Biochemist: Which surface of the target does this antibody Fv cover?

Structural biologist: It lies across several strands of a forespore shell protein from Hydrogenibacillus, and over an acidic loop connecting two of them. All structures and effects here come from comparing computed models, not from measurement.

Biochemist: The target sequence is MTMAETKPRHEVGLVDRKALAISGVVRIERFDRERFVLETDGGPLVITGAQLELKNFDVEAGEVAIEGRIDALQYVEAPDGRTKGWLGKLFR

The starting Fv is VH: QVQLLESGGKLVKPGGSLRLSCAASGFTLSDSHMIWIRQAPGKGLEWISYIDNYGSRIIYADSLMGRFTISRDNAKNSLYLQMNSLRTEDTAVYYCARRLIPFEQIKYGEFGNIHWGQGTLVTVSS VL: DIVMTQSPLSLPVTPGEPASISCRSSQSSSDSSIGIALEWYLQKPGQSPQLLIYLISKRASGVPDRFSGSGSGTDFTLKISRVEAEDAGVYYCMQKYETPSTFGGGTKVEIK

A model of the two together, with the target as the first chain:
Amino acid sequence: MTMAETKPRHEVGLVDRKALAISGVVRIERFDRERFVLETDGGPLVITGAQLELKNFDVEAGEVAIEGRIDALQYVEAPDGRTKGWLGKLFR
Amino acid sequence: QVQLLESGGKLVKPGGSLRLSCAASGFTLSDSHMIWIRQAPGKGLEWISYIDNYGSRIIYADSLMGRFTISRDNAKNSLYLQMNSLRTEDTAVYYCARRLIPFEQIKYGEFGNIHWGQGTLVTVSS
Amino acid sequence: DIVMTQSPLSLPVTPGEPASISCRSSQSSSDSSIGIALEWYLQKPGQSPQLLIYLISKRASGVPDRFSGSGSGTDFTLKISRVEAEDAGVYYCMQKYETPSTFGGGTKVEIK
Repeated sequence: MTMAETKPRHEVGLVDRKALAISGVVRIERFDRERFVLETDGGPLVITGAQLELKNFDVEAGEVAIEGRIDALQYVEAPDGRTKGWLGKLFR
Repeated sequence: QVQLLESGGKLVKPGGSLRLSCAASGFTLSDSHMIWIRQAPGKGLEWISYIDNYGSRIIYADSLMGRFTISRDNAKNSLYLQMNSLRTEDTAVYYCARRLIPFEQIKYGEFGNIHWGQGTLVTVSS
Repeated sequence: DIVMTQSPLSLPVTPGEPASISCRSSQSSSDSSIGIALEWYLQKPGQSPQLLIYLISKRASGVPDRFSGSGSGTDFTLKISRVEAEDAGVYYCMQKYETPSTFGGGTKVEIK
């Protein structure tokens, strides 16, 4: 068995639909108790739920941890990438 | 019982080189991001370097001017700091600190720089 | 780099009295992702630092509830509701929302 190659990755882990760990996070566009809007190495990501709470944001690692009731994770396609912040405007 | 133990601090002349080690026990190093933080005698804490759990993302404080290199060997459960072109202002106690990766943070409910070593003293003097 | 400025530099406190420590960042946090990864550490005499507070206001495991953190924007506060002898040491804030992470200069709490 060879040693796994170490590389930066965008990964999402969800435990019990209550705790969410995300790597490869470029920035948090906005968040509140019902929604997190993230820019990730895997593209724009919207997380929806209830009583969402940020538990970690590590700018060096590009990591986010969220707790609460997780209802959905949705990658959204930016329109041609011409306007920054359009994702936040779409979801208010 | 989680422990971090720094070693390798000693008296070195200006312009010299020194390698510090941080040995981890009680946990698997690959579940953690690692940080070096130093404290000059009688002074405050200074963050100096960060390495993620696989060594793919490395960050240094600009004040180091490229003189230090952080590395890790997960198979040996060890973190290193290679210090070159040492100056008198590098005299400090050097701490390693542990920050869990997100899945381990969630699993154990532990966030932030939760474990610190006892430190190792580097003295740079003629 | 973000400069974190703490005040006061030294804080003598009578046991049982409250204490308040201020930390101010050199940059505005008008972006919602900035200014939220703010941590507080205590370094007791002769010991390594220990985490007290993360994400501005959340207590680390095992930290007594007499410690509380608050703040927003560039201004952050650590409060100790009733100081005990074991609380003596130097308190540091640290920002972790912009690379590189930076510590405040420290506030020494002395028990009279």

How do we name residues?

Structural biologist: H: and L: mark the heavy and light chains, each numbered sequentially. Unprefixed residues belong to the target. Each mutant is compared with the parent sequence, the best so far.

Biochemist: What happens with H:Ser56 to Asp plus L:Ile36 to Val?

Structural biologist: H:Ser56 grazes Thr6 and Lys7, while L:Ile36 rests against Phe31 and Leu54. Predicted binding is essentially unchanged. The aspartate forms a salt bridge with Arg9, but the shorter valine loses its hydrophobic contacts, so gain and loss may cancel.

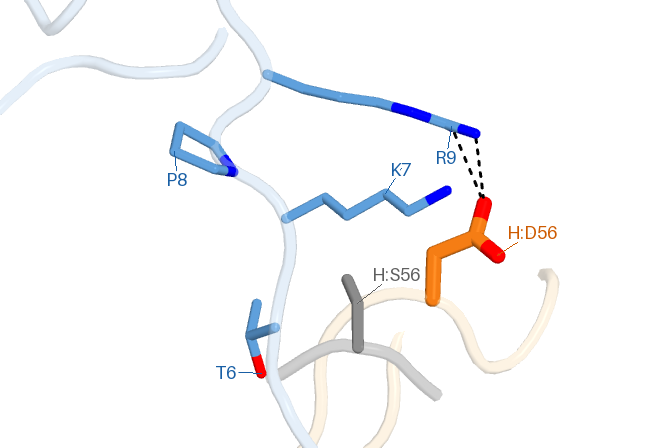
H:Ser56 to Asp near Thr6, Lys7 and Arg9, with the old side chain gray, the new one orange and target residues blue. Only one of the repeated predictions is pictured each time, with dashes for its possible hydrogen bonds; the text follows the consensus of the predictions, so the two can differ.

Biochemist: And H:Tyr54 to Asp with H:Ser56 to Asp?

Structural biologist: Both lie in CDR-H2, where the tyrosine has no steady contact and the serine skims Thr6 and Lys7. The mutant is predicted to bind about equally well. H:Asp54 meets Lys7 and H:Asp56 brushes it, but neither forms a salt bridge, which may explain why the added charge brings nothing.

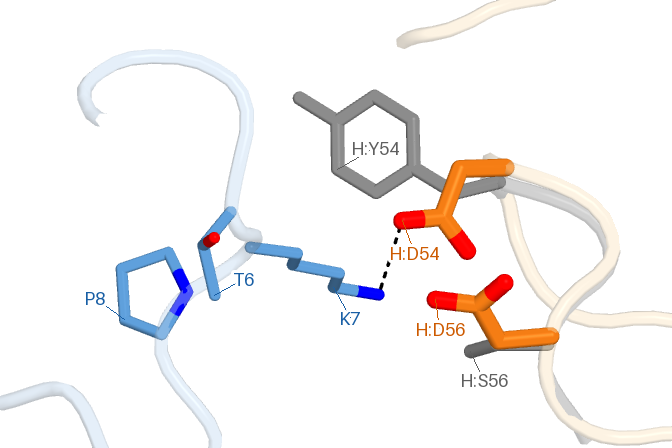
H:Tyr54 to Asp and H:Ser56 to Asp beside Thr6, Lys7 and Pro8.

Biochemist: What about L:Ser101 to Gln?

Structural biologist: This CDR-L3 serine hydrogen-bonds to Glu60 in the acidic loop, partly through its backbone. Predicted binding stays level. Glutamine also hydrogen-bonds to Glu60, so one polar partner apparently substitutes for another.

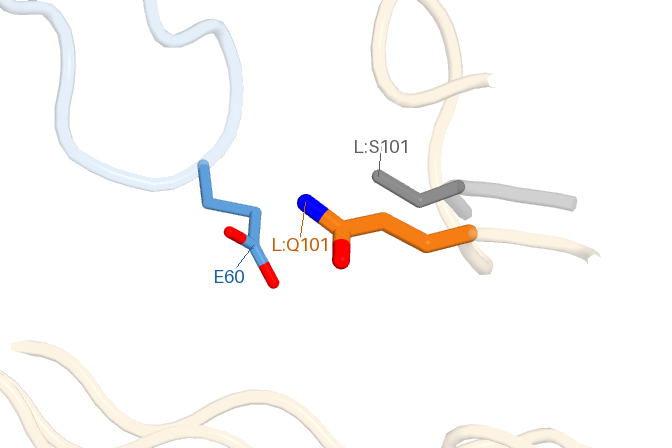
L:Ser101 to Gln next to Glu60.

Biochemist: Suppose H:Ser56 to Thr accompanies L:Ile36 to Val?

Structural biologist: Again the serine is near Thr6 and Lys7, and the isoleucine against Phe31 and Leu54. No real change in binding is predicted. Threonine only grazes Thr6, and valine has no steady contact. With no salt bridge to compensate this time, the isoleucine's contacts look dispensable.

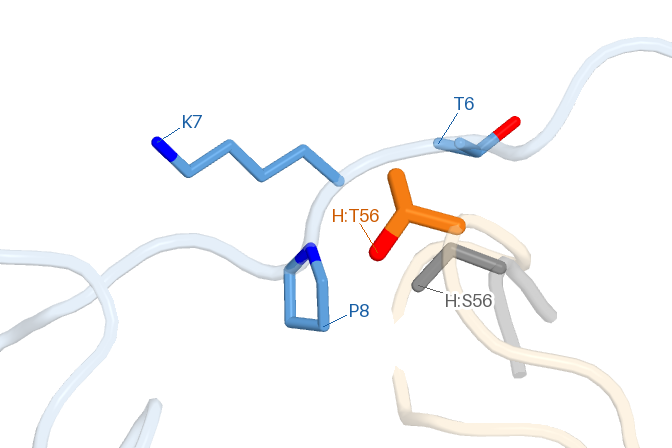
H:Ser56 to Thr near Thr6, Lys7 and Pro8.

Biochemist: How about H:Ile101 to Thr with L:Ser101 to Pro?

Structural biologist: H:Ile101 in CDR-H3 just reaches Glu63, and L:Ser101 hydrogen-bonds to Glu60. The pair is predicted to boost binding greatly, and this mutant becomes the parent sequence. Threonine remains marginal, while proline sits against Glu60, which gains a hydrogen bond from H:Trp47. H:Phe111 picks up Ala65 and Glu67, though H:Arg99 loses its salt bridge to Asp58. Proline may stiffen CDR-L3 in a favorable shape, but neither mutation is isolated.

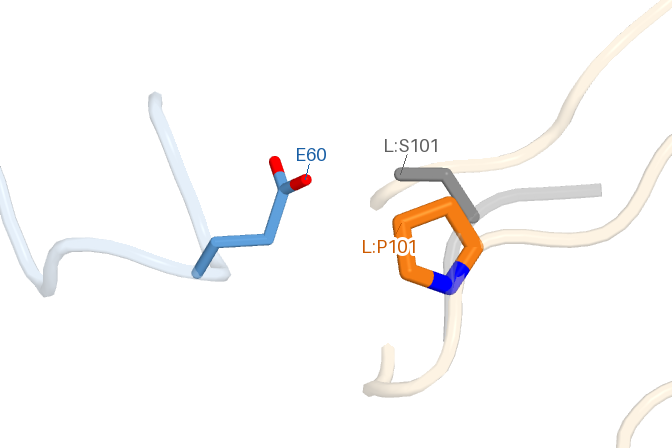
L:Ser101 to Pro beside Glu60.

Biochemist: What do H:Tyr54 to Ser and L:Lys96 to Gly do?

Structural biologist: The tyrosine now leans on Lys7, and the lysine lightly touches Phe57 through Glu60. This mutant is expected to be a weaker binder. Serine loses Lys7, as does the salt-bridging H:Asp52, and glycine leaves no positive charge at this spot by the acidic loop. Either loss could be responsible.

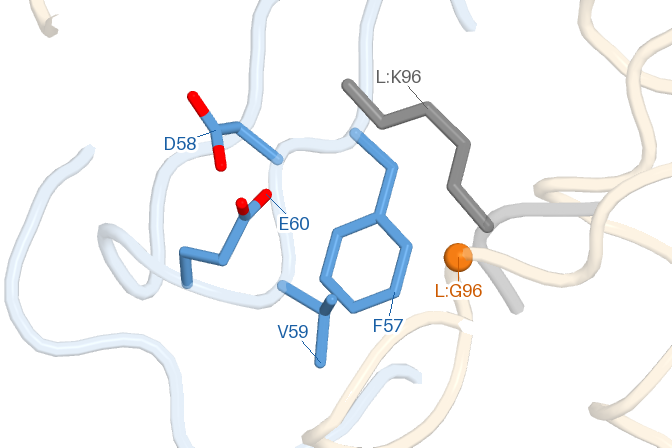
L:Lys96 to Gly near Phe57, Asp58, Val59 and Glu60.

Biochemist: And L:Ser33 to Asn?

Structural biologist: This CDR-L1 serine skims Ile28, Glu29 and Phe31. Predicted binding is about the same. Asparagine is similarly loose, near Arg27 and Ile28, so there is probably little to gain or lose.

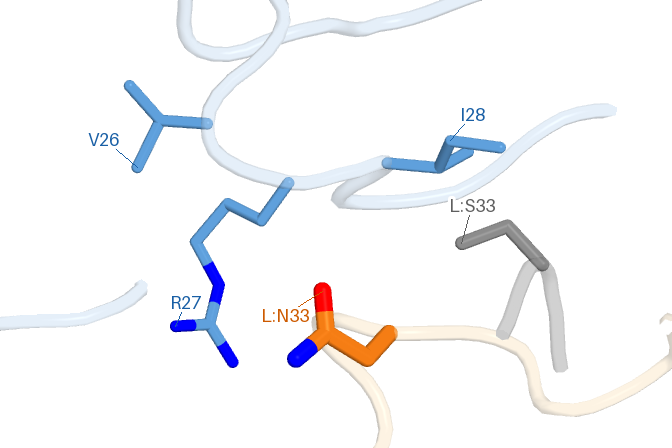
L:Ser33 to Asn near Arg27 and Ile28, with the old binder laid onto the new pose.

Biochemist: What about L:Lys96 to Arg?

Structural biologist: The lysine makes only glancing contact with Phe57 through Glu60. The mutation is predicted to improve binding and is carried forward. Arginine forms salt bridges with Asp58 and Glu60 and hydrogen-bonds to the Phe57 backbone. Its longer reach and broad guanidinium group probably let it engage several partners at once.

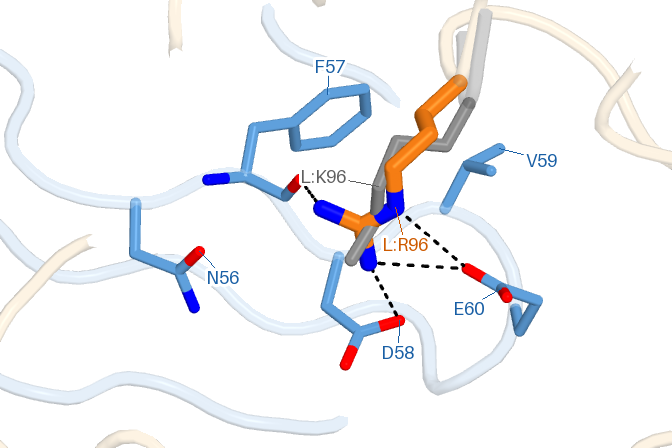
L:Lys96 to Arg among Phe57, Asp58 and Glu60.

Biochemist: How does H:Phe103 to Met fare with H:Phe111 to Ser?

Structural biologist: Both are in CDR-H3. H:Phe103 covers Glu11, Val12, Gly13, Ala21, Ile22 and Ser23, while H:Phe111 lies on Lys55, Ala65 and Glu67. Predicted binding is sharply reduced. Methionine reaches just Gly13, Val15 and Ala21, and serine moves to a hydrogen bond with Asn56. Small residues like glycine and alanine leave a shallow surface that likely suits a flat ring, although the two losses cannot be separated.

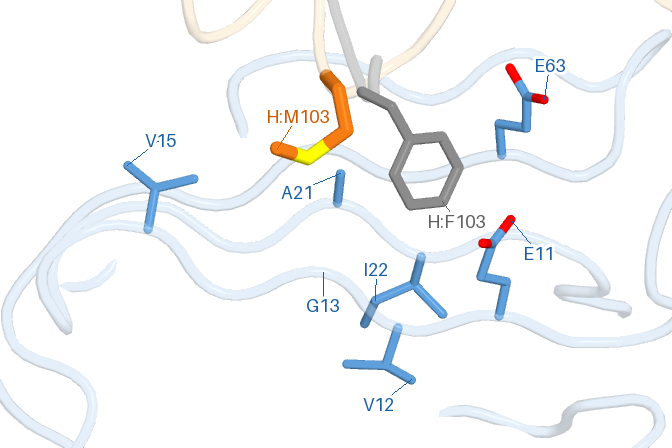
H:Phe103 to Met over Gly13, Val15 and Ala21.

Biochemist: And L:Leu55 to Tyr?

Structural biologist: This CDR-L2 leucine nestles against Leu54 and Lys55. The mutation is predicted to impair binding. Tyrosine keeps only Leu54, and L:Lys58 loses some contact with Glu53, suggesting that the larger ring fits poorly.

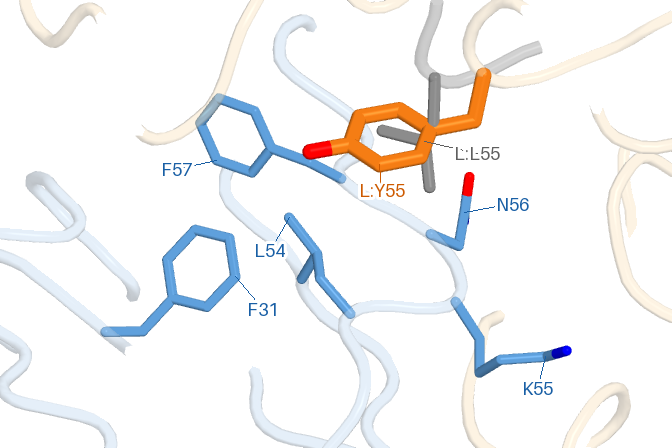
L:Leu55 to Tyr beside Leu54 and Lys55.

Biochemist: What about L:Ala37 to Leu?

Structural biologist: The alanine, in CDR-L1, scarcely reaches Phe57. This mutant is predicted to bind better and becomes the parent sequence. Leucine settles against the Phe57 ring, plausibly filling a hydrophobic gap. Hydrogen bonds shift too: H:Tyr50 gains Asp58, L:Arg96 gains Asn56, and L:Thr99 replaces H:Trp47 at Glu60.

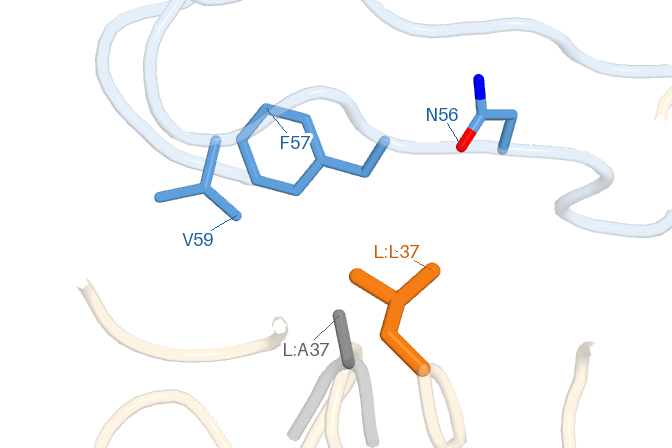
L:Ala37 to Leu near Asn56, Phe57 and Val59.

Biochemist: And L:Ser33 to Tyr?

Structural biologist: The serine now hydrogen-bonds to the Ile28 backbone and touches Phe31. Predicted binding holds steady. Tyrosine trades that bond for contact with Arg30 alongside Phe31, apparently an even exchange.

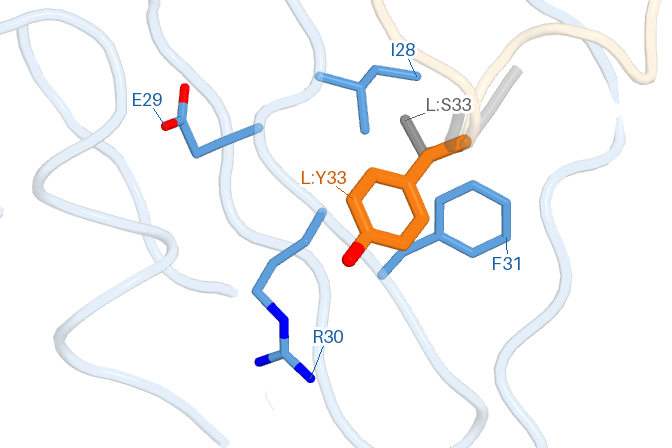
L:Ser33 to Tyr near Ile28, Arg30 and Phe31.

Biochemist: What comes of H:Tyr54 to Asn with H:Phe103 to Arg?

Structural biologist: The tyrosine lies along Thr6, Lys7 and Pro8, and the phenylalanine spans the patch around Gly13 and Ala21. The pair is predicted to diminish binding severely. Asparagine retains only Lys7, and arginine hardly touches even Ala21. A flexible, charged side chain probably covers that patch badly, but the lost tyrosine may contribute.

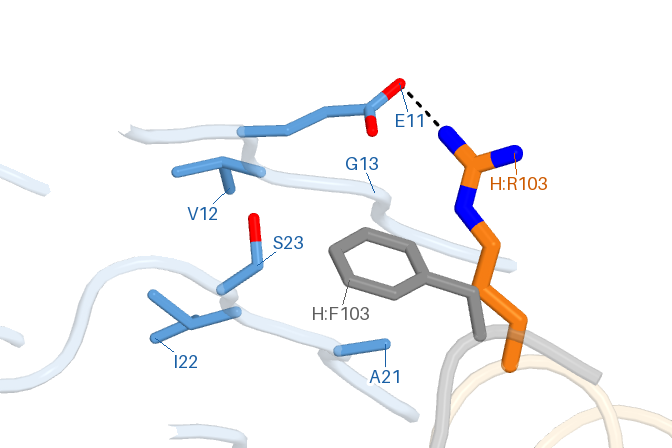
H:Phe103 to Arg by Glu11, Gly13, Ala21 and Ser23.

Biochemist: How about H:Pro102 to Val with L:Ser30 to Pro?

Structural biologist: H:Pro102 rests on Glu63, Val64 and Ala65, whereas L:Ser30 has no steady contact. Predicted binding is improved, and both mutations are kept. Valine holds those contacts, adds Ala21 and makes a backbone hydrogen bond to Glu63, plausibly through the amide hydrogen that proline lacks. L:Pro30 stays off the target, though an effect on loop shape cannot be excluded.

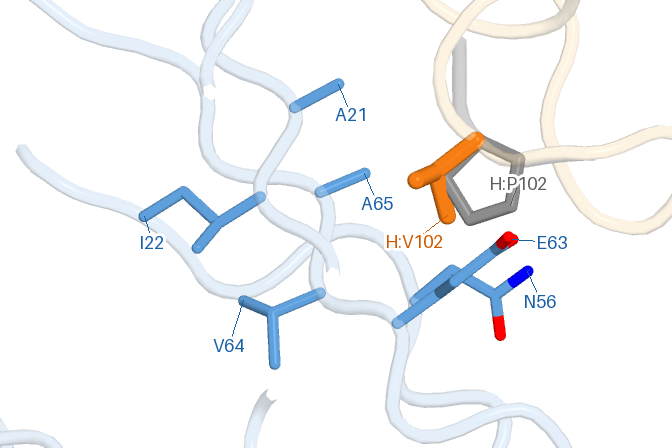
H:Pro102 to Val against Ala21, Glu63, Val64 and Ala65.

Biochemist: And L:Ile34 to Leu?

Structural biologist: The isoleucine touches Ile28 and Phe57. The mutant is expected to be neither a stronger nor a weaker binder. Leucine keeps Phe57 while L:Ser33 takes over Ile28, so coverage seems preserved.

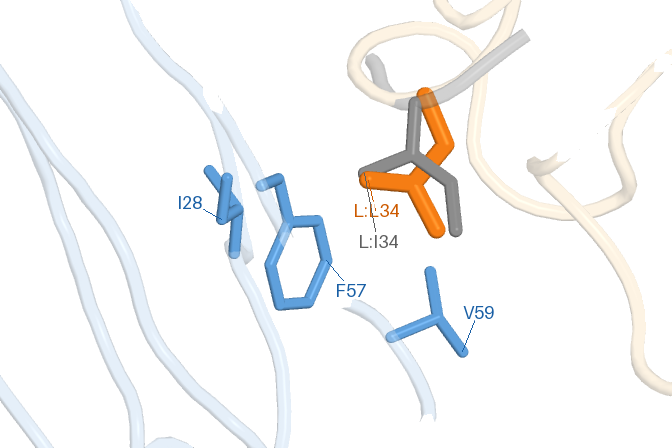
L:Ile34 to Leu near Ile28 and Phe57.

Biochemist: What about L:Asp31 to Glu with L:Arg96 to Tyr?

Structural biologist: The aspartate skims Arg27, Ile28 and Glu29, and the arginine's steady contact is now just its hydrogen bond to the Phe57 backbone. Predicted binding is roughly unchanged. Glutamate brushes Arg27, and tyrosine grazes Phe57 and Val59. Arginine may matter less now that its salt bridges are gone, or new contacts from L:Ser33 and L:Ile34 may compensate.

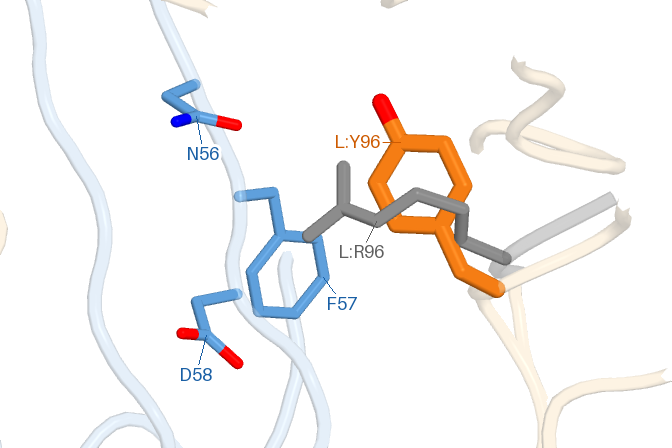
L:Arg96 to Tyr near Asn56, Phe57 and Asp58.

Biochemist: Which design comes out best overall?

Structural biologist: It carries H:Ile101 to Thr, H:Pro102 to Val, L:Ser30 to Pro, L:Ala37 to Leu, L:Lys96 to Arg and L:Ser101 to Pro. It is predicted to bind far better than the starting Fv, with a confidently modelled interface.

Its sequence is VH: QVQLLESGGKLVKPGGSLRLSCAASGFTLSDSHMIWIRQAPGKGLEWISYIDNYGSRIIYADSLMGRFTISRDNAKNSLYLQMNSLRTEDTAVYYCARRLTVFEQIKYGEFGNIHWGQGTLVTVSS VL: DIVMTQSPLSLPVTPGEPASISCRSSQSSPDSSIGILLEWYLQKPGQSPQLLIYLISKRASGVPDRFSGSGSGTDFTLKISRVEAEDAGVYYCMQRYETPPTFGGGTKVEIK

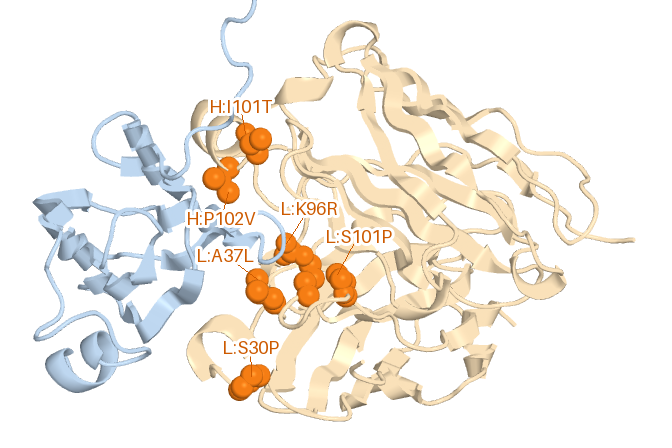
The whole final complex, with the target pale blue, the binder pale orange and side chains that differ from the start as orange spheres.

Biochemist: So what does this target want from a binder?

Structural biologist: The predictions favor hydrophobic coverage of the strands: an aromatic ring at H:103 over Gly13 and Ala21, another at H:111 over Ala65, and leucine at L:37 against Phe57. They also favor valine at H:102, with its backbone bonded to Glu63, and proline at L:101 beside Glu60. Evidence for the rings, valine and proline comes only from paired mutations.

Around the acidic loop, H:His33, H:Arg57 and L:Thr99 supply hydrogen bonds, and arginine is preferred to lysine at L:96, though tyrosine is tolerated in a later background. H:56, L:33, L:34 and L:36 accept the substitutions tried without benefit. The changes to avoid are a bulky ring at L:55, stripping H:Tyr54 and L:96 down together, and replacing the CDR-H3 phenylalanines with flexible or polar side chains.